Client: The target is a single-stranded DNA-binding protein from a Bacteroidota bacterium: MRGVNKVILMGNVGSDPEIQTLEGGIKLAKFRLATTEGIKDKNGNRITEWHNIVAWRFLGEFCLKYVHKGDLVFIEGRLRTHSWNDANNNKHYKTEVIADTVNIHSKKESPRNNSETSITASVEAPVEPGSSDQSDDLPF

The starting minibinder is: GSGSLSEAEFDKMQDEMFLKFIANMQRKHKAMLEELEGLEDEEYERLKAIKDAEFDAENRRFMAEMERRRAAFEAAQQ

Modelled complex:
């Protein structure tokens, strides 16, 4: 019988979701989610884990329209690891969270612009080589 | 803006409708996944594909309705 594969995350969105349209017109949205836990590293800094979120079909369309960089979101889903070979025939692995539920708990910039005085620490997105078409570097 | 401030009210109504729709869709989707949990792999995949198509159709009907409401609102603004 099948085991349990459940993931529950609540964290901040690292960048606006990217769209992908597959054969048959099936849409999906991809974005990175940061969760900062209470555990500190040896330097006293809280550890942030980055998760690759994939939302299919109607959830993907919802994410593309309503999920934005900095938003605090709650996700339930499952882990999925896939692999591929690159042009040099090296095998790579990527683990993604396939979202079953996405709920937005707070938006960084609401329709009312009075949020300009709100959270600025929610945007700690790493730059990944495979998704780094963005123009700006973030100083750390 | 226009002489009516209904654009902001319209946007708020559209967002509320969208969020309620999505919450309901997510609840149904989660319930479907739980009902399919006990099925053998081929049955699971086959029924899930059917249900995915049903969710897609419902989502498209809703999105089309939202677009129709947007168009009607814009026509009334002119």
């Amino acid at each position: 019988m099948r085991g349990v594969n459940k993931v529950i995350l609540m964290g901040n969105v690292g960048s606006d979701p990217e769209i992908q349209t597959l054969e048959g017109g099936i849409k999906l949205a991809k974005f990175r989610l940061a969760t900062t836990e209470g555990i500190k590293d040896k330097n006293g800094n809280r550890i942030t884990e980055w998760h690759n979120i994939v939302a299919w079909r109607f959830l993907g369309e919802f994410c593309l329209k309503y999920v934005h960089k900095g938003d605090l979101v709650f996700i339930e889903g499952r882990l999925r690891t896939h692999s591929w070979n690159d042009a040099n025939n090296n095998k790579h692995y990527k683990t993604e969270v396939i979202a079953d539920t996405v709920n937005i708990h707070s938006k960084k910039e609401s329709p009312r612009n009075n949020s300009e005085t709100s959270i600025t620490a929610s945007v700690e997105a790493p730059v990944e080589p495979g998704s780094s078409d963005q123009s700006d570097d973030l100083p750390f | 803006g226009s002489g009516s401030l209904s654009e902001a009210e319209f946007d708020k109504m559209q967002d509320e409708m969208f969020l309620k729709f999505i919450a309901n869709m997510q609840r149904k989707h989660k319930a479907m996944l739980e009902e399919l949990e006990g099925l053998e792999d081929e049955e699971y995949e086959r029924l899930k594909a059917i249900k995915d198509a049903e969710f897609d159709a419902e989502n498209r009907r809703f999105m089309a309705e939202m677009e129709r409401r947007r168009a009607a609102f814009e026509a009334a603004q002119q």

Consultant: Every structure and change in binding here is a computer prediction, not a measurement.

Client: Up, down or flat: how does the binder's His29Asn + Glu40Trp + Asp56Glu affect binding?

Consultant: Predicted to go sharply down, with no reliable pose. His29 had rested against the target's Phe58, Asp56 formed a salt bridge with its Arg57, and Glu40 only grazed its Arg2. Shrinking His29 or lengthening Asp56 could spoil the fit, but the effects can't be separated.

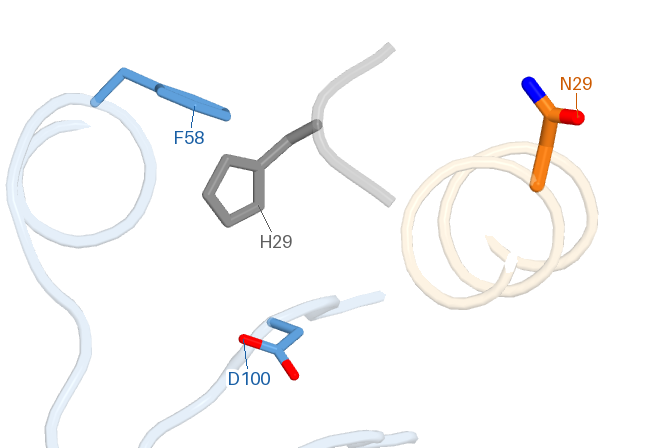
His29Asn overlaid on the earlier pose by target Phe58 and Asp100, with the old side chain gray, the new orange and target residues blue. Dashes in these pictures mark polar contacts in a single prediction; only those that persist from model to model count as bonds in the text.

Client: Is the interaction likely to be reinforced by Met17Arg + Glu65Arg?

Consultant: Yes, likely reinforced, and this becomes the best design so far. Neither position had a steady contact. In a shifted pose, Arg17 makes a salt bridge with the target's Asp136 and a hydrogen bond to its Phe140 backbone, while Arg65 pairs with its Asp133. The binder's Phe10 and Phe73 also settle against Phe140. Positive charge seems to suit this acidic tail.

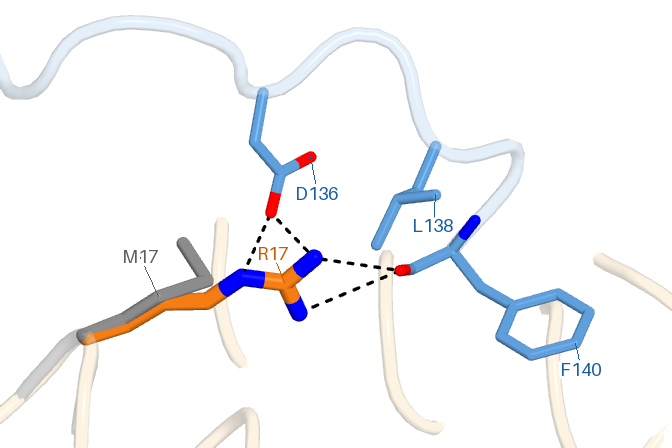
Met17Arg in the new pose, with target Asp136, Leu138 and Phe140.

Client: Tell me plainly whether Leu19Met + Gln26Trp helps or harms.

Consultant: It harms predicted binding badly, leaving no trustworthy pose. Leu19 lay against the target's Tyr66. Gln26 nestled against its Leu59 and Thr101 and hydrogen-bonded to the backbone of Val102, in a strand. Tryptophan may be too bulky there, though Met19 could contribute.

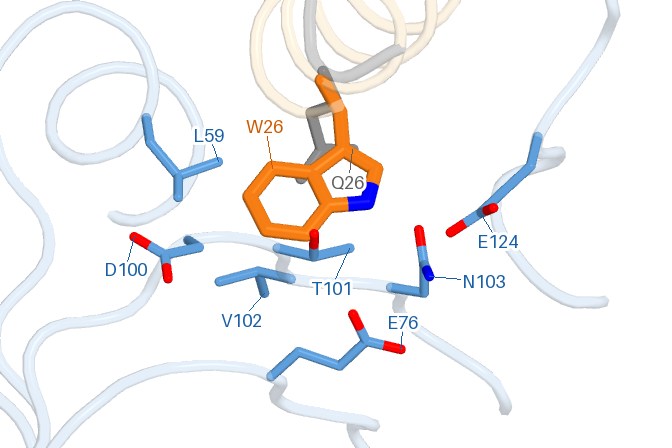
Gln26Trp overlaid on the earlier pose, with target Leu59, Thr101 and Val102.

Client: Verdict on Asp15Ile + Phe73Leu?

Consultant: Detrimental, by the prediction. Asp15 hydrogen-bonded to the target's Tyr66; isoleucine can't, and hardly reaches it. Leu73 loses the phenylalanine's contact with target Phe140. The pose also shifts, costing Arg17 its bond to Phe140 and bringing the binder's Lys30 and Lys48 near the target's positive Lys6 and Arg57, respectively.

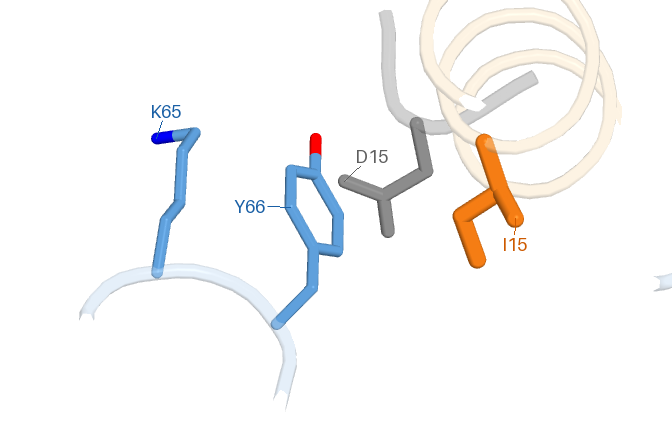
Asp15Ile with target Lys65 and Tyr66.

Client: Does Asp41Lys + Asp56Tyr send binding up, down or nowhere?

Consultant: Far down in the model, which finds no convincing pose. Both aspartates formed salt bridges, Asp41 from the binder's loop to the target's Arg2, and Asp56 from the second helix to its Arg57. Lysine reverses one charge and tyrosine removes the other, which probably explains the drop.

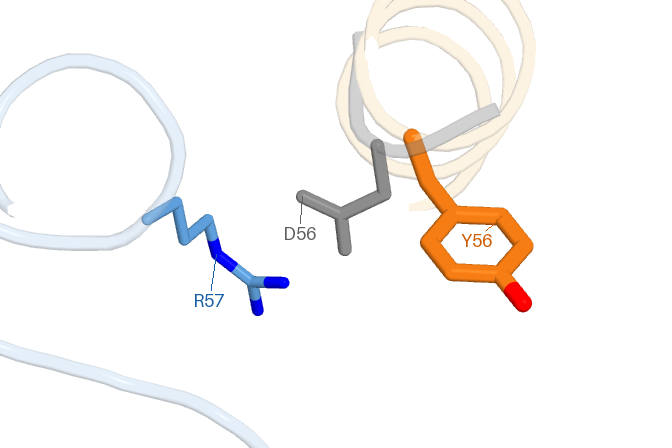
Asp56Tyr overlaid on the earlier pose, with target Arg57.

Client: Would Glu40Arg + Asp52Ser reinforce the interaction?

Consultant: No, it is likely undermined severely, with no dependable pose. Asp52, a helical turn from Asp56, is the other salt-bridge partner of the target's Arg57, and serine is shorter and uncharged. Arg40 may also repel the target's Arg2, which the glutamate just brushed.

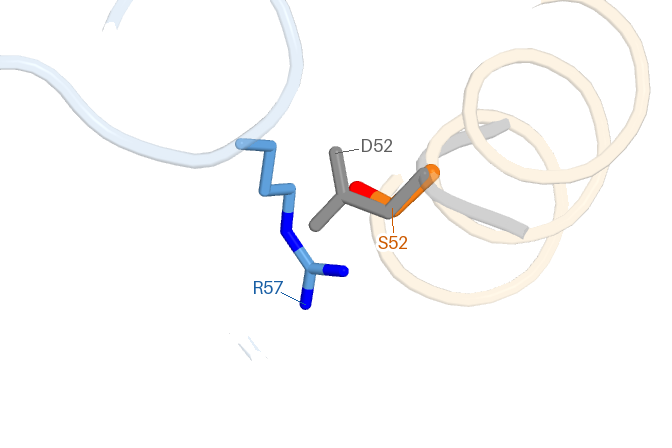
Asp52Ser overlaid on the earlier pose, with target Arg57.

Client: Does Arg61His + Phe62Trp help or harm?

Consultant: It is expected to harm a great deal. The binder's Phe62 leaned on the target's Asp133; the pose shifts, and tryptophan finds no lasting partner. Position 61 has none before or after. That small loss hardly explains so large a drop.

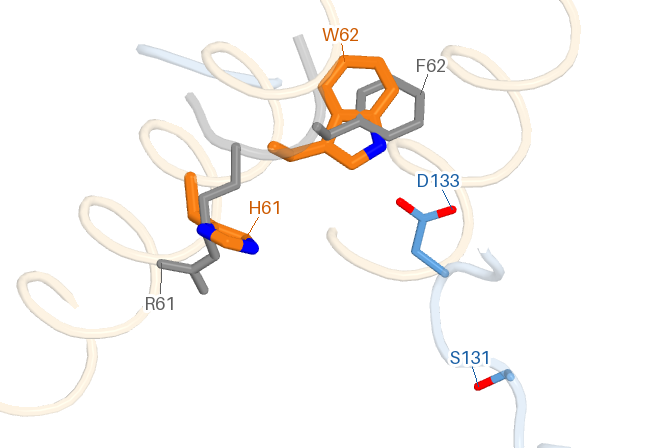
Phe62Trp and Arg61His with target Ser131 and Asp133.

Client: Your verdict on Phe18Leu + Lys28Ala?

Consultant: Detrimental in the model. Phe18, on the binder's first helix, covered Phe62, Lys65 and Tyr66 on a target helix. Leucine keeps the latter two but loses Phe62, although the binder's Leu19 picks it up. Lys28 only skimmed the target's Gly130, so the smaller side chain at 18 is the likelier cause.

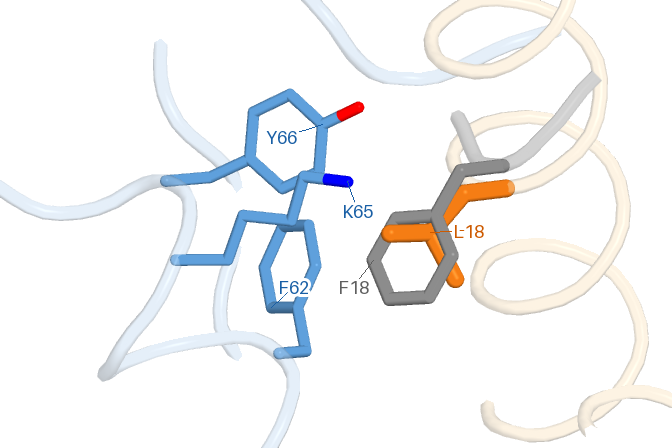
Phe18Leu with target Phe62, Lys65 and Tyr66.

Client: Up, down or flat for Phe18Met + Asp52Gly?

Consultant: Steeply down, the prediction says, and the pose is too uncertain to read. Methionine replaces the ring that met the target's Phe62 and Tyr66. Glycine removes a salt bridge to its Arg57 and tends to loosen helices. Either could be responsible.

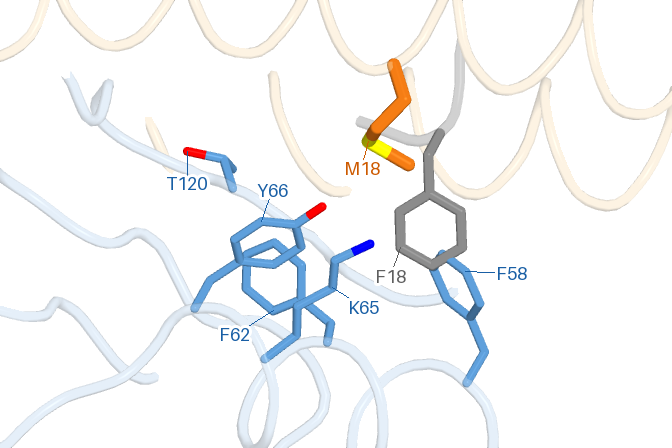
Phe18Met with target Phe62, Lys65 and Tyr66.

Client: Is Gly1Val + Asp56Tyr + Glu58Val likely to strengthen the interaction?

Consultant: No, it is likely weakened greatly, with no credible pose. Gly1 and Glu58 made only glancing contact with the target's Pro139 and Ser132. Asp56Tyr has now fared this way with different companions, which points to the lost charge pairing with target Arg57.

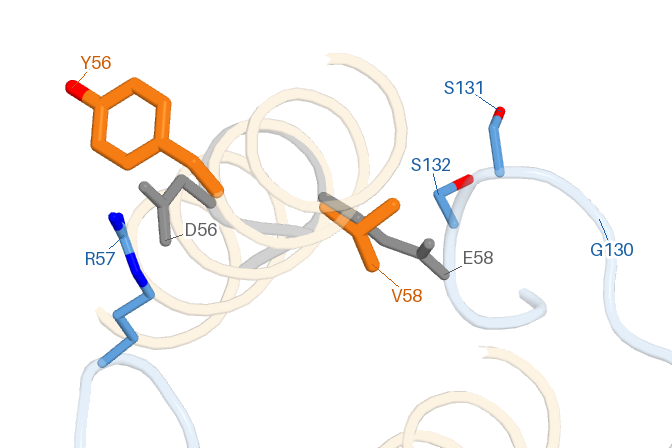
Asp56Tyr and Glu58Val overlaid on the earlier pose, with target Arg57 and Ser132.

Client: Plainly, does Phe18Arg + Arg65Lys help or harm?

Consultant: Neither, really, as modelled. The binder's Lys65 preserves the salt bridge to target Asp133. Arg18 loses the target's Phe62 but still lies along its Tyr66 and Lys65, despite the latter's like charge. The contacts don't explain why this is tolerated when the leucine variant lost ground.

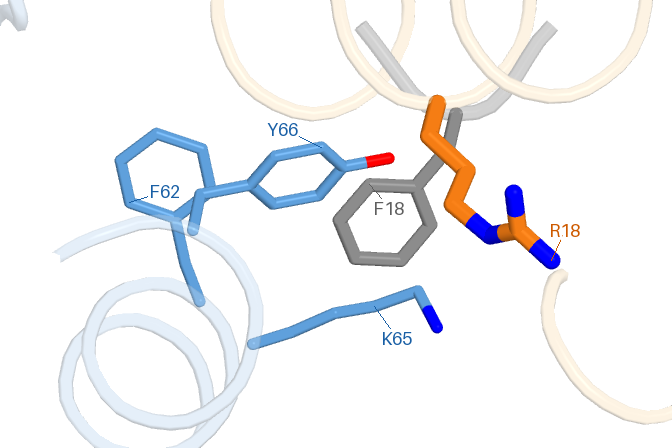
Phe18Arg with target Phe62, Lys65 and Tyr66.

Client: What is the verdict on Lys28Glu + Arg61Asp?

Consultant: Predicted to be detrimental. Position 28 still only grazes the target's Gly130, and 61 still has no steady partner. Elsewhere, Phe18 slips off the target's Phe62 and Asp56 stops packing against its Arg57. Added negative charge may sit poorly near the acidic tail, but no direct contact shows that.

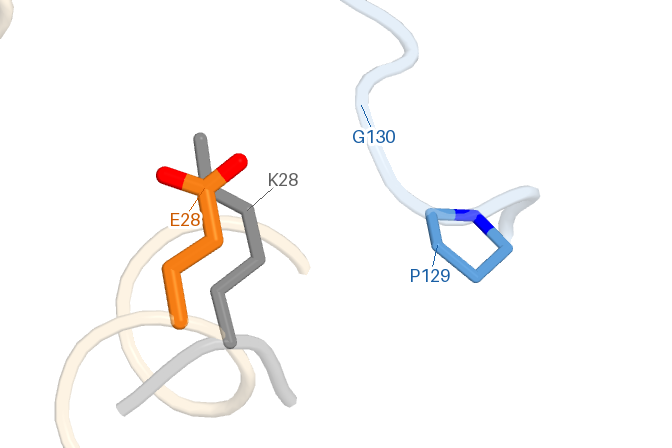
Lys28Glu with target Pro129 and Gly130.

Client: With Phe10Tyr + Arg65Val, is binding up, down or flat?

Consultant: Essentially flat in the prediction. Valine gives up the salt bridge to the target's Asp133 and merely brushes its Ser135. Tyr10 stays against target Phe140 and adds a hydrogen bond to its backbone, while His29 gains one to the backbone of target Asp100. The gains may offset the loss.

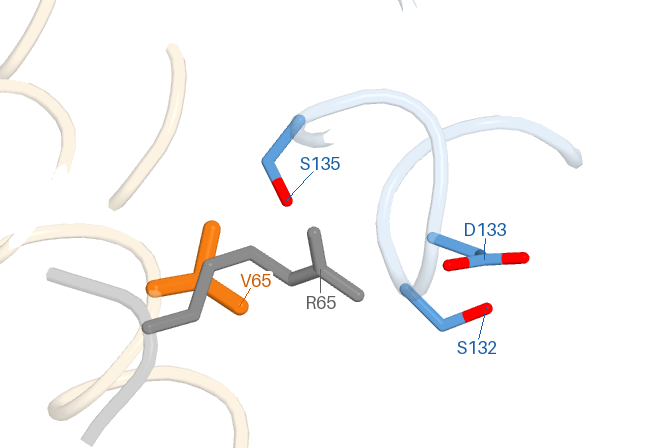
Arg65Val with target Ser132, Asp133 and Ser135.

Client: Is the interaction likely to be reinforced by Glu16Ala + Phe18Tyr?

Consultant: Yes, likely reinforced a great deal, making this the best design so far. Tyr18 keeps a ring against the target's Phe62 and Lys65 and adds a hydrogen bond to the Phe62 backbone. It leaves Tyr66, while the binder's Leu19 now reaches Phe62 too. Position 16 has no steady contact either way, so the tyrosine is the more plausible cause, though shedding a negative charge could matter.

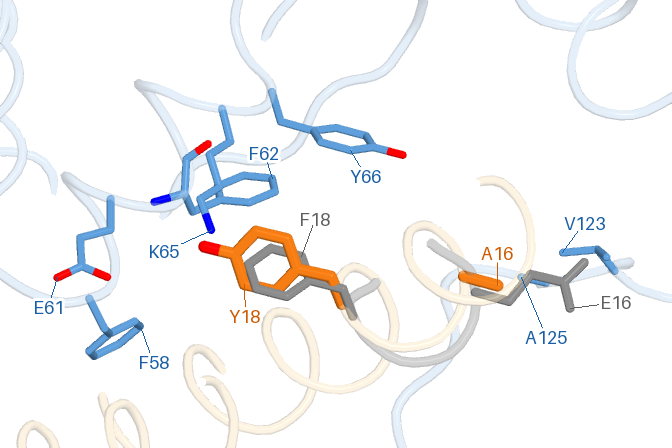
Phe18Tyr and Glu16Ala with target Phe62, Lys65 and Tyr66.

Client: Tell me whether Glu9Lys + Asp56Ile + Ala76Asp helps or harms.

Consultant: It harms computed binding heavily, and no reliable pose emerges. Glu9 had no regular partner, and Ala76 scarcely met the target's Phe140. The clearest loss is Asp56's salt bridge to target Arg57, which nonpolar isoleucine can't replace.

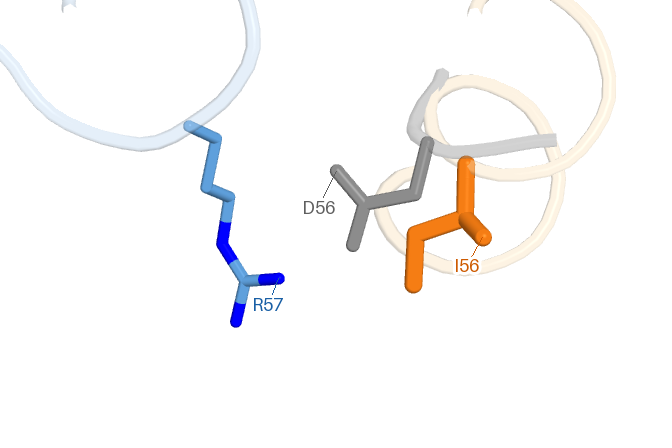
Asp56Ile overlaid on the earlier pose, with target Arg57.

Client: Verdict on Gln26Phe + Phe55Arg?

Consultant: Very detrimental in the model, with no believable pose. Phenylalanine at 26 can't make glutamine's hydrogen bond to the target's Val102 backbone. Phe55 sat against the target's Phe58, and arginine would put a positive charge by that hydrophobic ring, close to Arg57. Both may be costly.

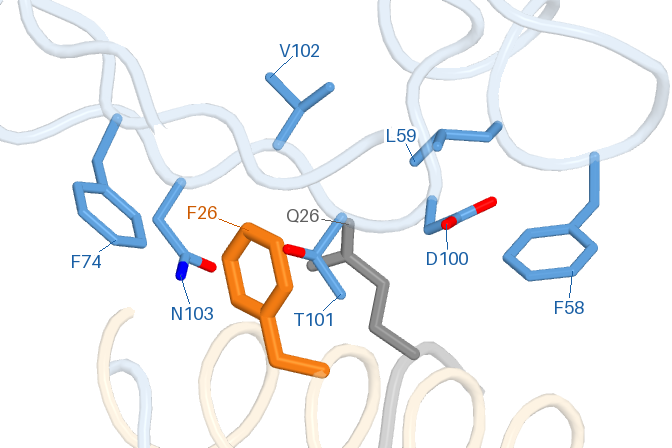
Gln26Phe overlaid on the earlier pose, with target Leu59, Thr101 and Val102.

Client: Up, down or flat with Glu9Gln + Lys20Arg?

Consultant: Predicted to be about flat. Neither original residue held a steady contact, and Gln9 doesn't either. As the pose shifts, Arg20 comes to rest on the target's Val127 while the binder's Leu33 leaves its Asp100, apparently an even trade.

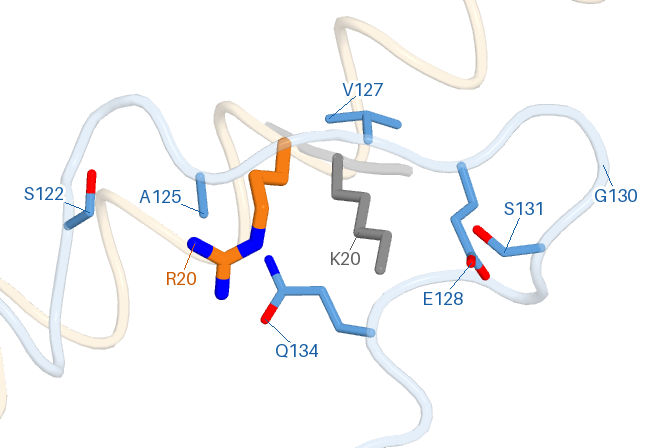
Lys20Arg with target Val127 and the surrounding loop residues.

Client: Would Leu19Phe + Asn24Tyr + Asp41Gly reinforce the interaction?

Consultant: Yes, likely reinforced, and it becomes the best design so far. Phe19 keeps leucine's contacts with the target's Phe62 and Tyr66, now ring to ring. Asn24 only skirted the target's Gly130 and Ser132, whereas Tyr24 lies against its Phe140. Position 41 has no steady contact by now, before or after.

The pose shifts: the binder's Phe21 and Phe62 join in around Phe140 as Leu5 and Phe10 leave it. Ile22 gains the target's Phe58, and Met13 loses its Leu138. Better aromatic packing may explain the gain, though no mutation is isolated.

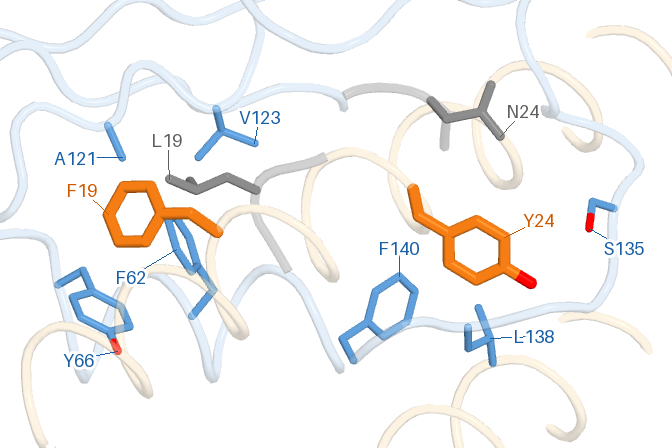
Leu19Phe and Asn24Tyr with target Phe62, Tyr66 and Phe140.

Client: Which design comes out best overall?

Consultant: That one, predicted to bind far better than the start, with a confidently modelled interface. It carries Glu16Ala + Met17Arg + Phe18Tyr + Leu19Phe + Asn24Tyr + Asp41Gly + Glu65Arg: GSGSLSEAEFDKMQDARYFKFIAYMQRKHKAMLEELEGLEGEEYERLKAIKDAEFDAENRRFMARMERRRAAFEAAQQ

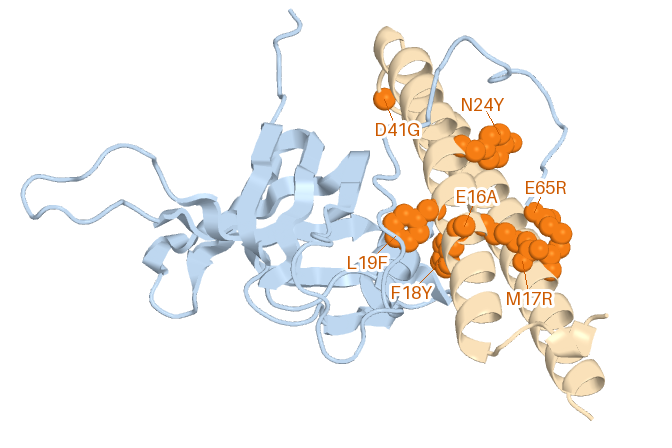
The final complex, with the target pale blue, the binder pale orange and side chains that differ from the start as orange spheres.

Client: So what does this target want from a binder?

Consultant: The predictions favor covering the target's Phe58, Phe62 and Tyr66 with aromatic and hydrophobic side chains: the binder's Tyr18, Phe19, Ile22, Met25, His29 and Phe55. Polar partners border that patch, with Asp15 bonding to the target's Tyr66, Asn59 to its Glu61 and Gln26 to its Val102 backbone. Asp52 and Asp56 both pair with its Arg57.

The target's terminal Phe140 suits rings, at binder positions 21, 24 and 62, with Arg65 and Arg69 bonding to its backbone. These tail contacts change between poses, so they are less certain.

The predictions argue against replacing Asp52 or Asp56, even with glutamate at 56, against bulky rings at 26, and perhaps against extra negative charge near the tail. Each of those came with other mutations, so the firmest warnings are the recurring ones: keep Gln26 and both aspartates facing the target's Arg57.